The binder covers a loop-rich surface of tRNA (guanine-N(7)-)-methyltransferase from Staphylococcus aureus, laying its beta strands across a patch of prolines and aromatic rings flanked by acidic and basic side chains.

Target sequence: MRVRYKPWAEDYLKDHPELVDMDGQHAGKMTEWFDKTQPIHIEIGSGMGQFITTLAAQNPHINYISMEREKSIVYKVLDKVKEMGLTNLKIICNDAIELNEYFKDGEVSRIYLNFSDPWPKNRHAKRRLTYHTFLALYQQILNDEGDLHFKTDNRGLFAYSLESMSQFGMYFTKINLNLHQEDDGSNILTEYEKKFSDKGSRIYRMEAKFHSQK

Starting binder: DEVDQEVYVDVENEDTGDIVSVYIELDADNEVLLVPTLLNGEPGNFEIYVYYQGDGTVVVFADDEDDDDEDDANDVSIRLYFDDDGEVIPVARQ

Predicted starting complex, target first:
């Protein structure tokens, strides 16, 4: 079976400007985009949105942002938001290199990086979401108490990320080298993580913070 | 071992116009069987890496072995998402 380009996805996303930002319409106005002023958490690389929509449903007192670049996958997040009736989740359809165009300094309370692409060769290190240029963007948008939550099954990416974040000057508040499936509370993630763990594979997780900038 | 689905992705280098064509053959369990890869319609010199992710996605990384010490735009990463209807959704990165 051949996978097909979804030419309709762009128009579909554009028809929901109250939920999806494709053009920077809400840049610099992220707090005003939500009905309530609440702490903002973001997932970068949300995929089909299972993690972020589950969190948004469980935590109505937090405002969530799903950030994903590819239109052909972002519409799945939009469908979930609509089907679940979520009012505390908004979608940015754009690249993470634009984070500081969307968010003011200190506007975000937490960043999630889940199962990001491995980029296994050293010459591709700059594409890893824990490369120092991305860490600088995270530092700019996170408030003084904010943190970064990182989860992967890739041992090499996890080791790289520990080194990169340490060299950047971050400190770790939690490291788990064998994460159990109930930590994140997602039934779909729990099912996949269980199958993965039953094969003897590990999921690594850490939480980290930047030192306060005066 | 039987091919159940095929995923076809073209990834264009915006600077050169080169096109990396990646074909991913999957079995019924969404495991990768074969990854034929072309550069501008001709067989390329690519090394293939496959990662089965803990979130249920599959990452196929095609490393152009003709690259030297620079970040070559002909190296591609393709992530496969599997929806509830059995559709495979590829997301390409360079």
């Amino acid at each position: 079976m051949r996978v097909r380009y979804k030419p309709w996805a762009e128009d579909y996303l554009k028809d929901h400007p109250e939920l999806v930002d494709m053009d920077g319409q809400h840049a610099g106005k992220m707090t005003e985009w939500f009905d309530k002023t609440q702490p903002i958490h973001i997932e970068i690389g949300s995929g089909m949105g299972q993690f972020i929509t589950t969190l948004a449903a469980q935590n109505p007192h937090i405002n969530y942002i799903s950030m994903e670049r590819e239109k052909s996958i972002v519409y799945k997040v939009l469908d979930k938001v609509k089907e679940m009736g979520l009012t505390n989740l908004k979608i940015i359809c754009n690249d993470a290199i634009e984070l500081n165009e969307y968010f003011k300094d200190g506007e975000v309370s937490r960043i999630y990086l889940n199962f990001s692409d491995p980029w296994p060769k050293n010459r591709h290190a700059k594409r890893r979401l824990t490369y120092h240029t991305f860490l600088a963007l995270y530092q700019q948008i996170l408030n003084d108490e904010g943190d970064l939550h990182f989860k992967t099954d890739n041992r090499g990416l996890f080791a790289y990320s520990l080194e990169s974040m340490s060299q950047f000057g971050m400190y770790f508040t939690k490291i788990n080298l064998n994460l159990h499936q109930e930590d994140d509370g997602s039934n779909i993630l729990t099912e996949y993580e269980k199958k993965f763990s039953d094969k003897g594979s590990r999921i690594y997780r850490m939480e980290a913070k930047f030192h306060s900038q005066k | 071992d039987e091919v159940d689905q095929e995923v076809y992705v073209d990834v264009e280098n915006e600077d050169t116009g080169d096109i990396v064509s990646v074909y991913i053959e999957l079995d019924a369990d969404n495991e990768v069987l074969l990854v034929p890869t072309l550069l501008n319609g001709e067989p390329g010199n690519f090394e293939i890496y496959v990662y089965y992710q803990g979130d249920g996605t599959v990452v196929v990384f095609a490393d152009d072995e003709d690259d030297d010490d620079e970040d070559d735009a002909n190296d591609v990463s393709i992530r496969l998402y599997f929806d509830d209807d059995g559709e495979v959704i590829p997301v390409a990165r360079q």

The patch comprises target Phe115, Pro118, Trp119 and Pro120. Beside it, target Glu68 and Asp117 meet binder arginines, while target Lys121, Arg123 and His124 meet binder aspartates. All structures and outcomes here come from computation, with no affinity measured. Each variant is made from the parent, the best design so far, and its substitutions are carried forward only if it becomes the new parent.

## Variant 1: Q5L, D83I, R93F

Combining Q5L, D83I and R93F scores slightly below the parent. Binder Phe93 keeps the arginine's contact with target Trp119 but cannot form its salt bridges to Glu68 and Asp117, and binder Ile83 gives up the bridge to target Lys76. New packing, including binder Leu5 against target Met1, apparently falls short of replacing those charge pairs.

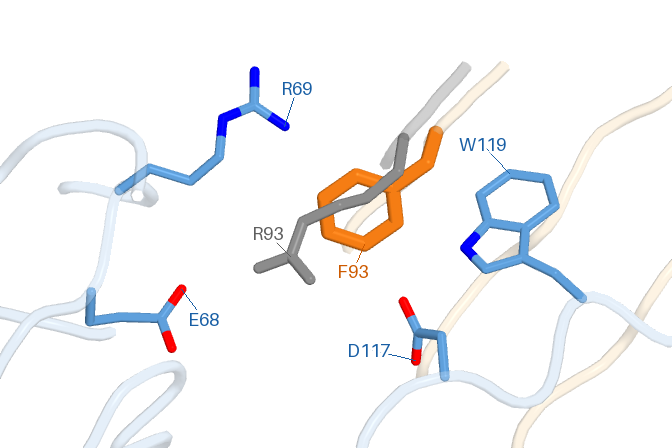
R93F, with the old side chain in gray, the new one in orange, and target Glu68, Arg69, Asp117 and Trp119 in blue. These views use one predicted model apiece and draw its polar contacts as dashes; the text counts only contacts that most of the models share.

## Variant 2: Q53M, D69E

With Q53M and D69E, predicted binding is essentially unchanged. On binder strand 4, Met53 exchanges a hydrogen bond to the target Phe115 backbone for packing against Phe115 and Pro118, plausibly an even trade. Binder Glu69 only grazes target Arg123.

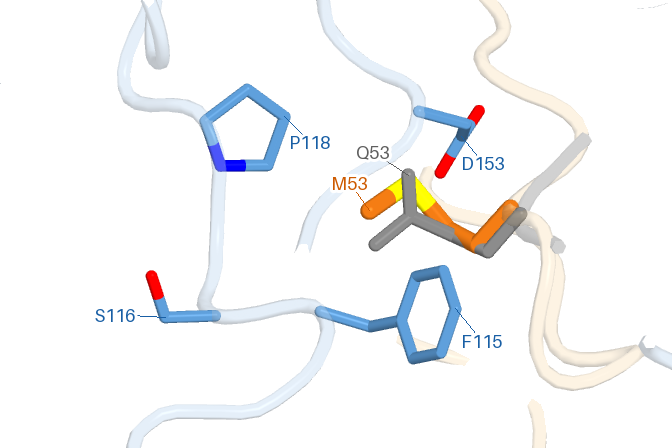
Q53M beside target Phe115, Ser116, Pro118 and Asp153.

## Variant 3: L38D, D55N, D63F, P90V

The variant carrying L38D, D55N, D63F and P90V ranks alongside the parent. On binder strand 5, Phe63 spreads over target Trp119, Pro120, Lys121 and His124, perhaps offsetting the aspartate's lost salt bridges to Lys121 and Arg123. Binder Asn55 stays against target Phe115, and binder Val90 settles on target Val3.

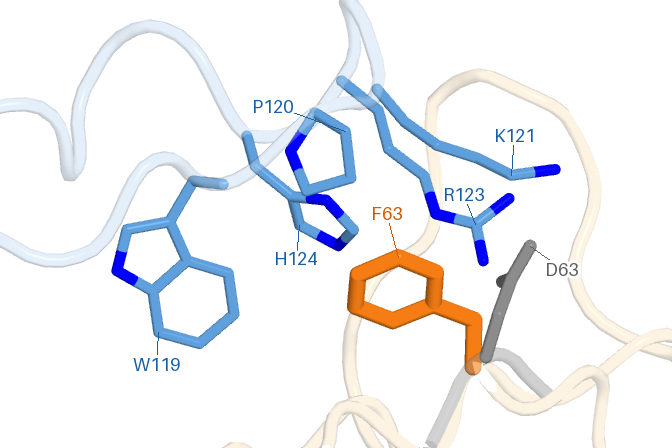
D63F among target Trp119, Pro120, Lys121, Arg123 and His124.

## Variant 4: Q53M, G54A

Pairing Q53M with G54A scores about level with the parent. Binder Ala54, in a loop, retains the backbone hydrogen bond to target Asp153 and adds packing with Phe115, Phe196 and Ile203. There seems to be room for a methyl group, though the extra contacts bring no evident gain.

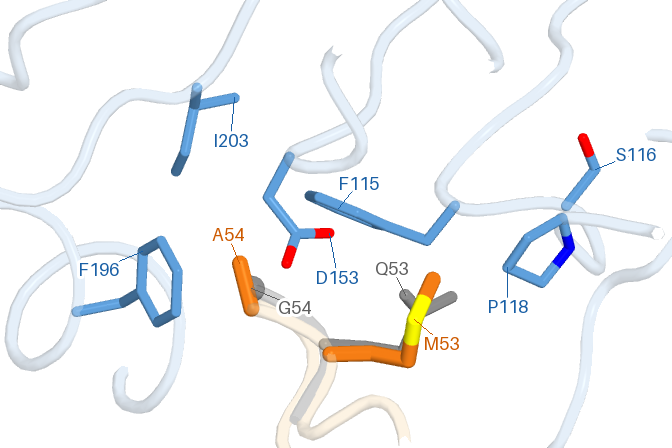
G54A and Q53M near target Phe115, Asp153, Phe196 and Ile203.

## Variant 5: T57S, F61Q, D63V, E70D

T57S, F61Q, D63V and E70D together leave predicted binding much the same. Binder Gln61 covers less of the target than the ring did, but hydrogen-bonds to the target Pro118 backbone. Binder Val63 replaces salt bridges with packing on target Lys121 and His124. Gains and losses may cancel.

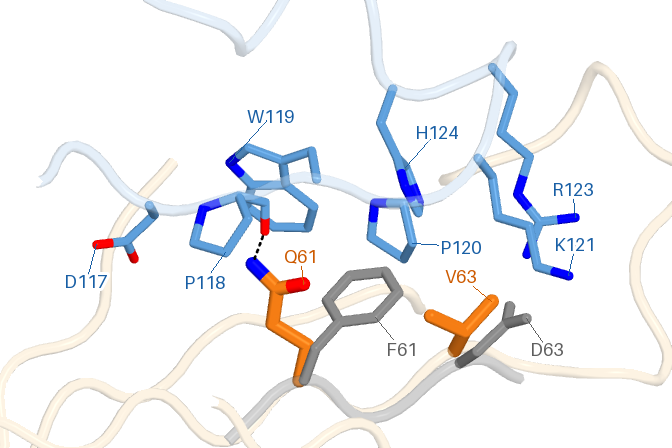
F61Q and D63V along the target stretch from Asp117 to His124.

## Variant 6: Y8H, E31T, F82G, P90L

The set Y8H, E31T, F82G and P90L is predicted to destabilize the complex. Binder Leu90 gains contact with target Tyr5, but nearby binder Asp83 and Glu87 lose their salt bridges to target Lys76 and Lys6. None of the replaced residues touched the target much, so the cause may be indirect: glycine, a poor strand former, could loosen strand 6.

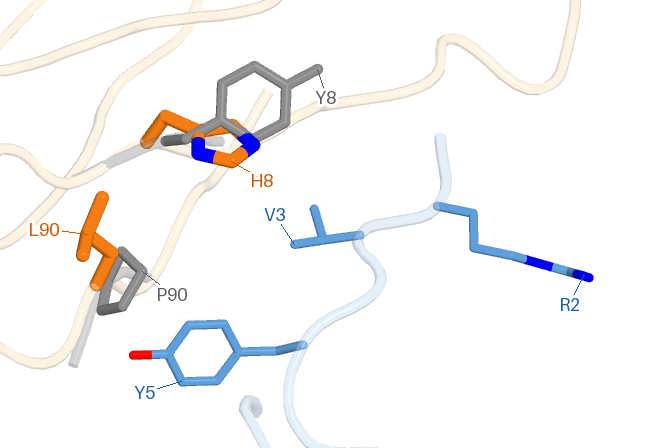
P90L and Y8H beside target Arg2, Val3 and Tyr5.

## Variant 7: Q5R, T16N, F61Q, F82W

Q5R, T16N, F61Q and F82W make no real difference to the ranking. Binder Gln61 again rests on target Trp119, this time hydrogen-bonding to His124, which suggests that the ring at this position is dispensable. Binder Trp82, for all its bulk, only brushes target Met48 and Tyr192.

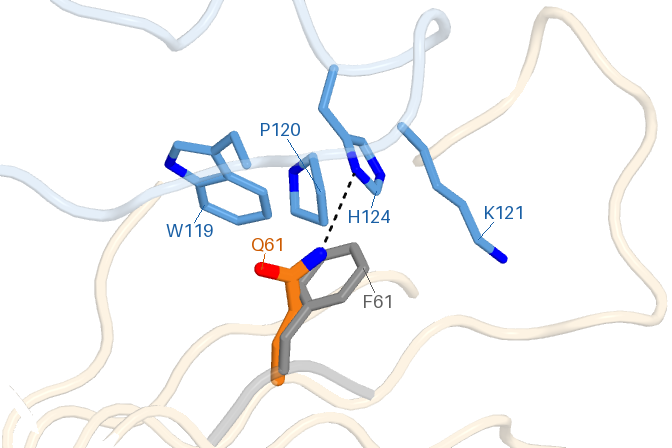
F61Q with target Trp119, Pro120, Lys121 and His124.

## Variant 8: Y51F, S77L

With Y51F and S77L, predicted binding is improved, and this variant becomes the parent. Binder Phe51 sheds a hydroxyl while keeping its ring on target Pro118 and Pro120. On strand 6, binder Leu77 retains the serine's contact with target Trp119 and also reaches Asp117. Both changes offer a less polar face to a largely nonpolar patch, a likely reason for the gain, though their contributions cannot be separated.

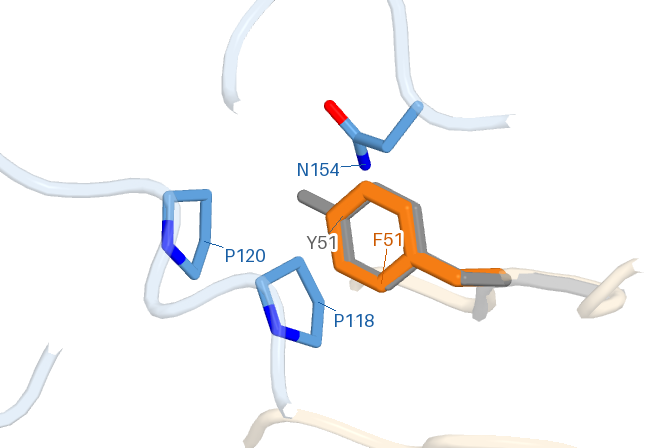
Y51F beside target Pro118, Pro120 and Asn154.

## Variant 9: Y52P, Q53M, E70D

Adding Y52P, Q53M and E70D roughly ties with the new parent. Binder Met53 again swaps a hydrogen bond for packing at target Phe115. Binder Pro52, like the tyrosine before it, hardly reaches target Asp153 and Phe196, which may be why it is tolerated.

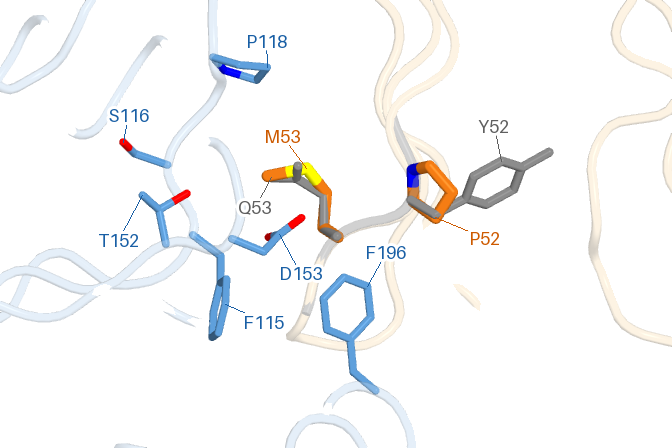
Q53M and Y52P near target Phe115, Pro118, Asp153 and Phe196.

## Variant 10: E6F, G54F, D55W, D72Y

Introducing E6F, G54F, D55W and D72Y gives a variant that ranks lower. Binder Phe54 and Trp55 reach beyond target Phe115 to Leu189 and Ile188, respectively. However, binder Gln53 loses its hydrogen bond to target Phe115, binder Arg93 its bridge to target Glu68, and binder position 72 its hydrogen bond to target His124. The bulky rings may gain their packing by displacing polar contacts.

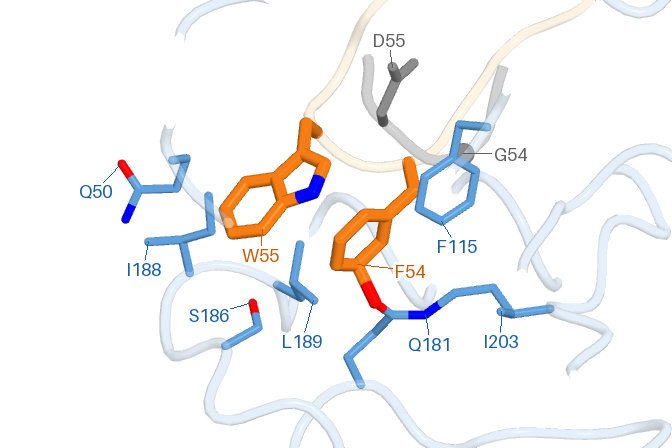
G54F and D55W among target Gln50, Phe115, Ile188, Leu189 and Ile203.

## Variant 11: Y52P, G54A, F61V

Predicted binding holds about steady with Y52P, G54A and F61V. Binder Ala54 again tucks against target Phe115, Phe196 and Ile203. The smaller binder Val61 keeps target Trp119 and Pro120 but releases Lys121 and His124, so packing gained in one place may balance packing lost in another.

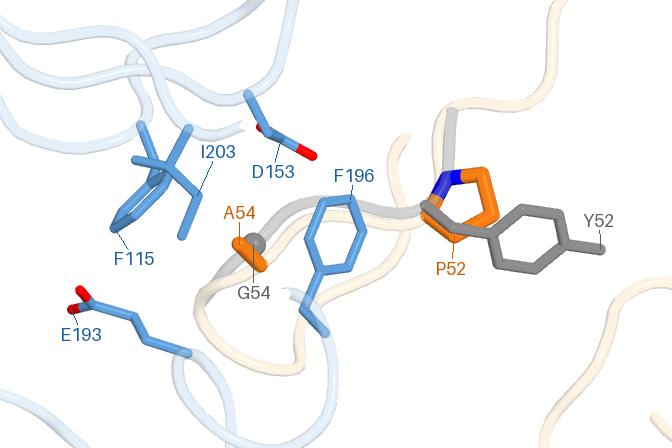
G54A and Y52P with target Phe115, Asp153, Glu193, Phe196 and Ile203.

## Variant 12: Y49Q, Q53M, F61V, D67Q

Together, Y49Q, Q53M, F61V and D67Q score slightly above the parent and are carried forward. Binder Gln49 moves from target Lys121 to Pro120, which binder Val61 also touches, and binder Glu47 now pairs with that lysine. Binder Met53 covers target Phe115 and Pro118. Since Q53M and F61V have appeared in neutral variants, the small gain may reflect the rearrangement around the lysine, or the combination as a whole.

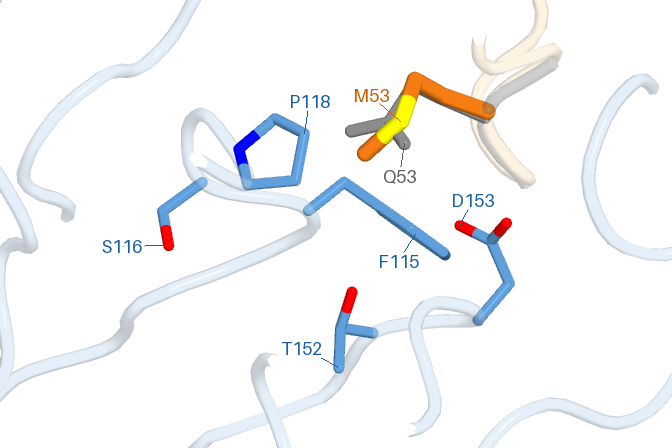
Q53M with target Phe115, Ser116, Pro118, Thr152 and Asp153.

## Variant 13: Y52P, G54A, D69E

Y52P, G54A and D69E leave the ranking about where it is. Binder Ala54 makes its familiar extra contacts, again without net benefit. Binder Glu69 preserves the hydrogen bond to target Arg123, as one might expect of a bond made through the binder's backbone.

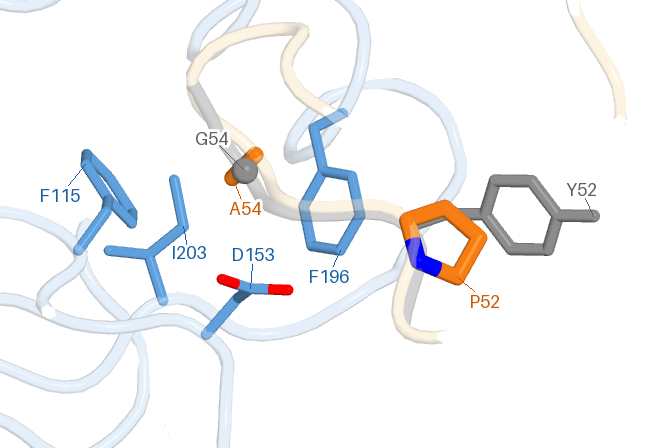
G54A and Y52P beside target Phe115, Asp153, Phe196 and Ile203.

## Variant 14: V50T, D63S, V88A

The combination of V50T, D63S and V88A is predicted to stabilize the complex slightly, and becomes the parent. Binder Ser63 still touches target Lys121 but loses the salt bridge to it and the hydrogen bond to His124. Binder Thr50 and Ala88 make no lasting target contact, and the bridges to target Lys6 and Lys76 disappear. The contacts do not explain this gain.

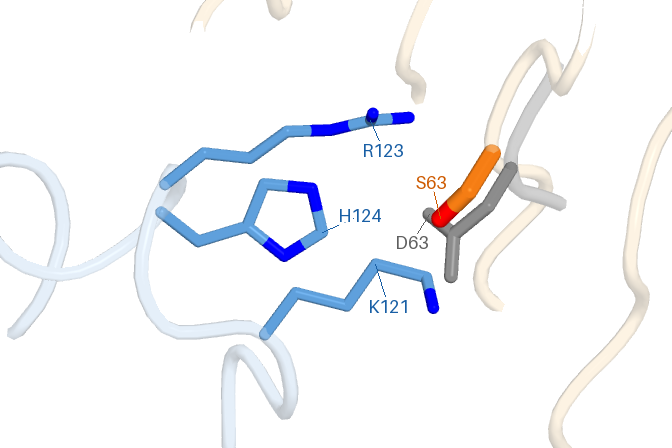
D63S near target Lys121, Arg123 and His124.

## Variant 15: E6S, R79L, F82Y, I89M

With E6S, R79L, F82Y and I89M, predicted binding is reduced. On strand 6, binder Arg79 pairs with target Asp117 and hydrogen-bonds to the Phe115 backbone, and leucine can do neither. That loss is the likeliest cause, though it is not isolated. Binder Met89 packs more widely, on target Lys6, Met48, Ile73 and Lys76, without rescuing the variant.

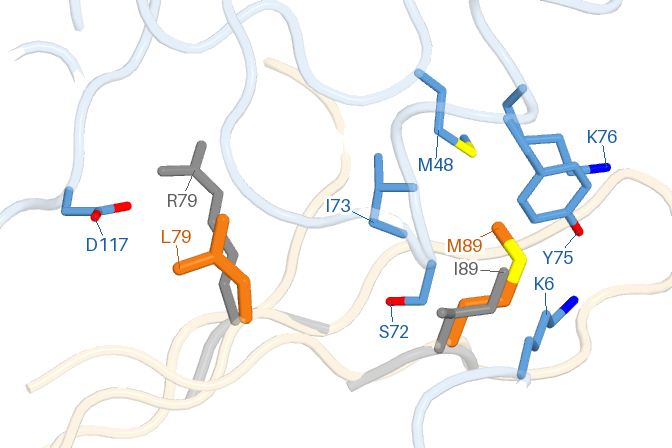
I89M and R79L with target Lys6, Met48, Ile73, Lys76 and Asp117.

## Variant 16: M53Q, S63V, D71N

M53Q, S63V and D71N score on a par with the parent. Binder Gln53 recovers its hydrogen bond to target Phe115 at the expense of packing, the earlier trade run backwards. Binder Val63 stays on target Lys121, and binder Asn71 keeps its backbone hydrogen bond to target Arg123.

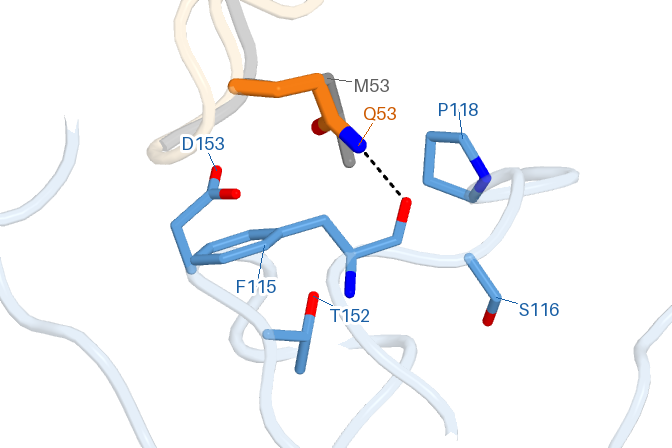
M53Q beside target Phe115, Ser116, Pro118 and Asp153.

## The resulting design

The best design is variant 14, which carries Y49Q, V50T, Y51F, Q53M, F61V, D63S, D67Q, S77L and V88A. It ranks far higher than the starting binder, and its interface is predicted with confidence.

Final binder: DEVDQEVYVDVENEDTGDIVSVYIELDADNEVLLVPTLLNGEPGNFEIQTFYMGDGTVVVVASDEDQDDEDDANDVLIRLYFDDDGEAIPVARQ

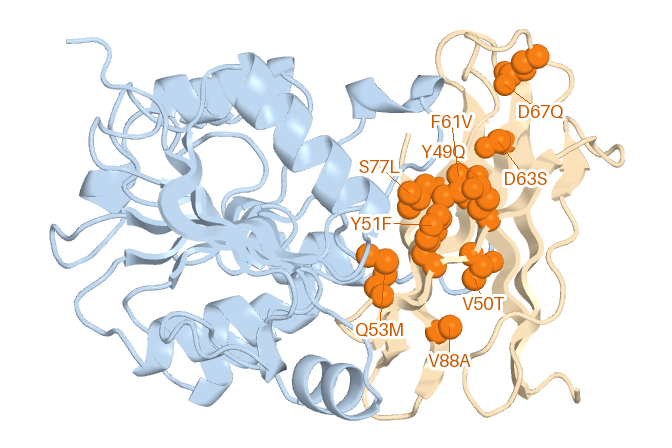
The whole final complex, with the target in pale blue, the binder in pale orange and side chains that differ from the start as orange spheres.

## What this target wants

The predictions favor a nonpolar center over target Pro118, Trp119 and Pro120, supplied by binder Phe51 and Leu77 with Val59 and Val61 alongside. They also favor keeping binder Arg79 and Arg93 against the acidic site formed by target Asp117 and Glu68. At the edge, binder Glu47, Asp72 and Asp75 complement target Lys121, Arg123, Lys126 and Arg127, although not every charge pair is needed: binder position 63 accepts serine, valine or phenylalanine in place of aspartate.

Elsewhere on the binder, position 53 takes glutamine or methionine, position 61 needs no ring, and position 54 suits glycine or alanine. The changes to avoid, each seen only alongside other substitutions, are hydrophobic replacements for the arginines at 79 and 93, large aromatics at 54 and 55, and possibly glycine at 82.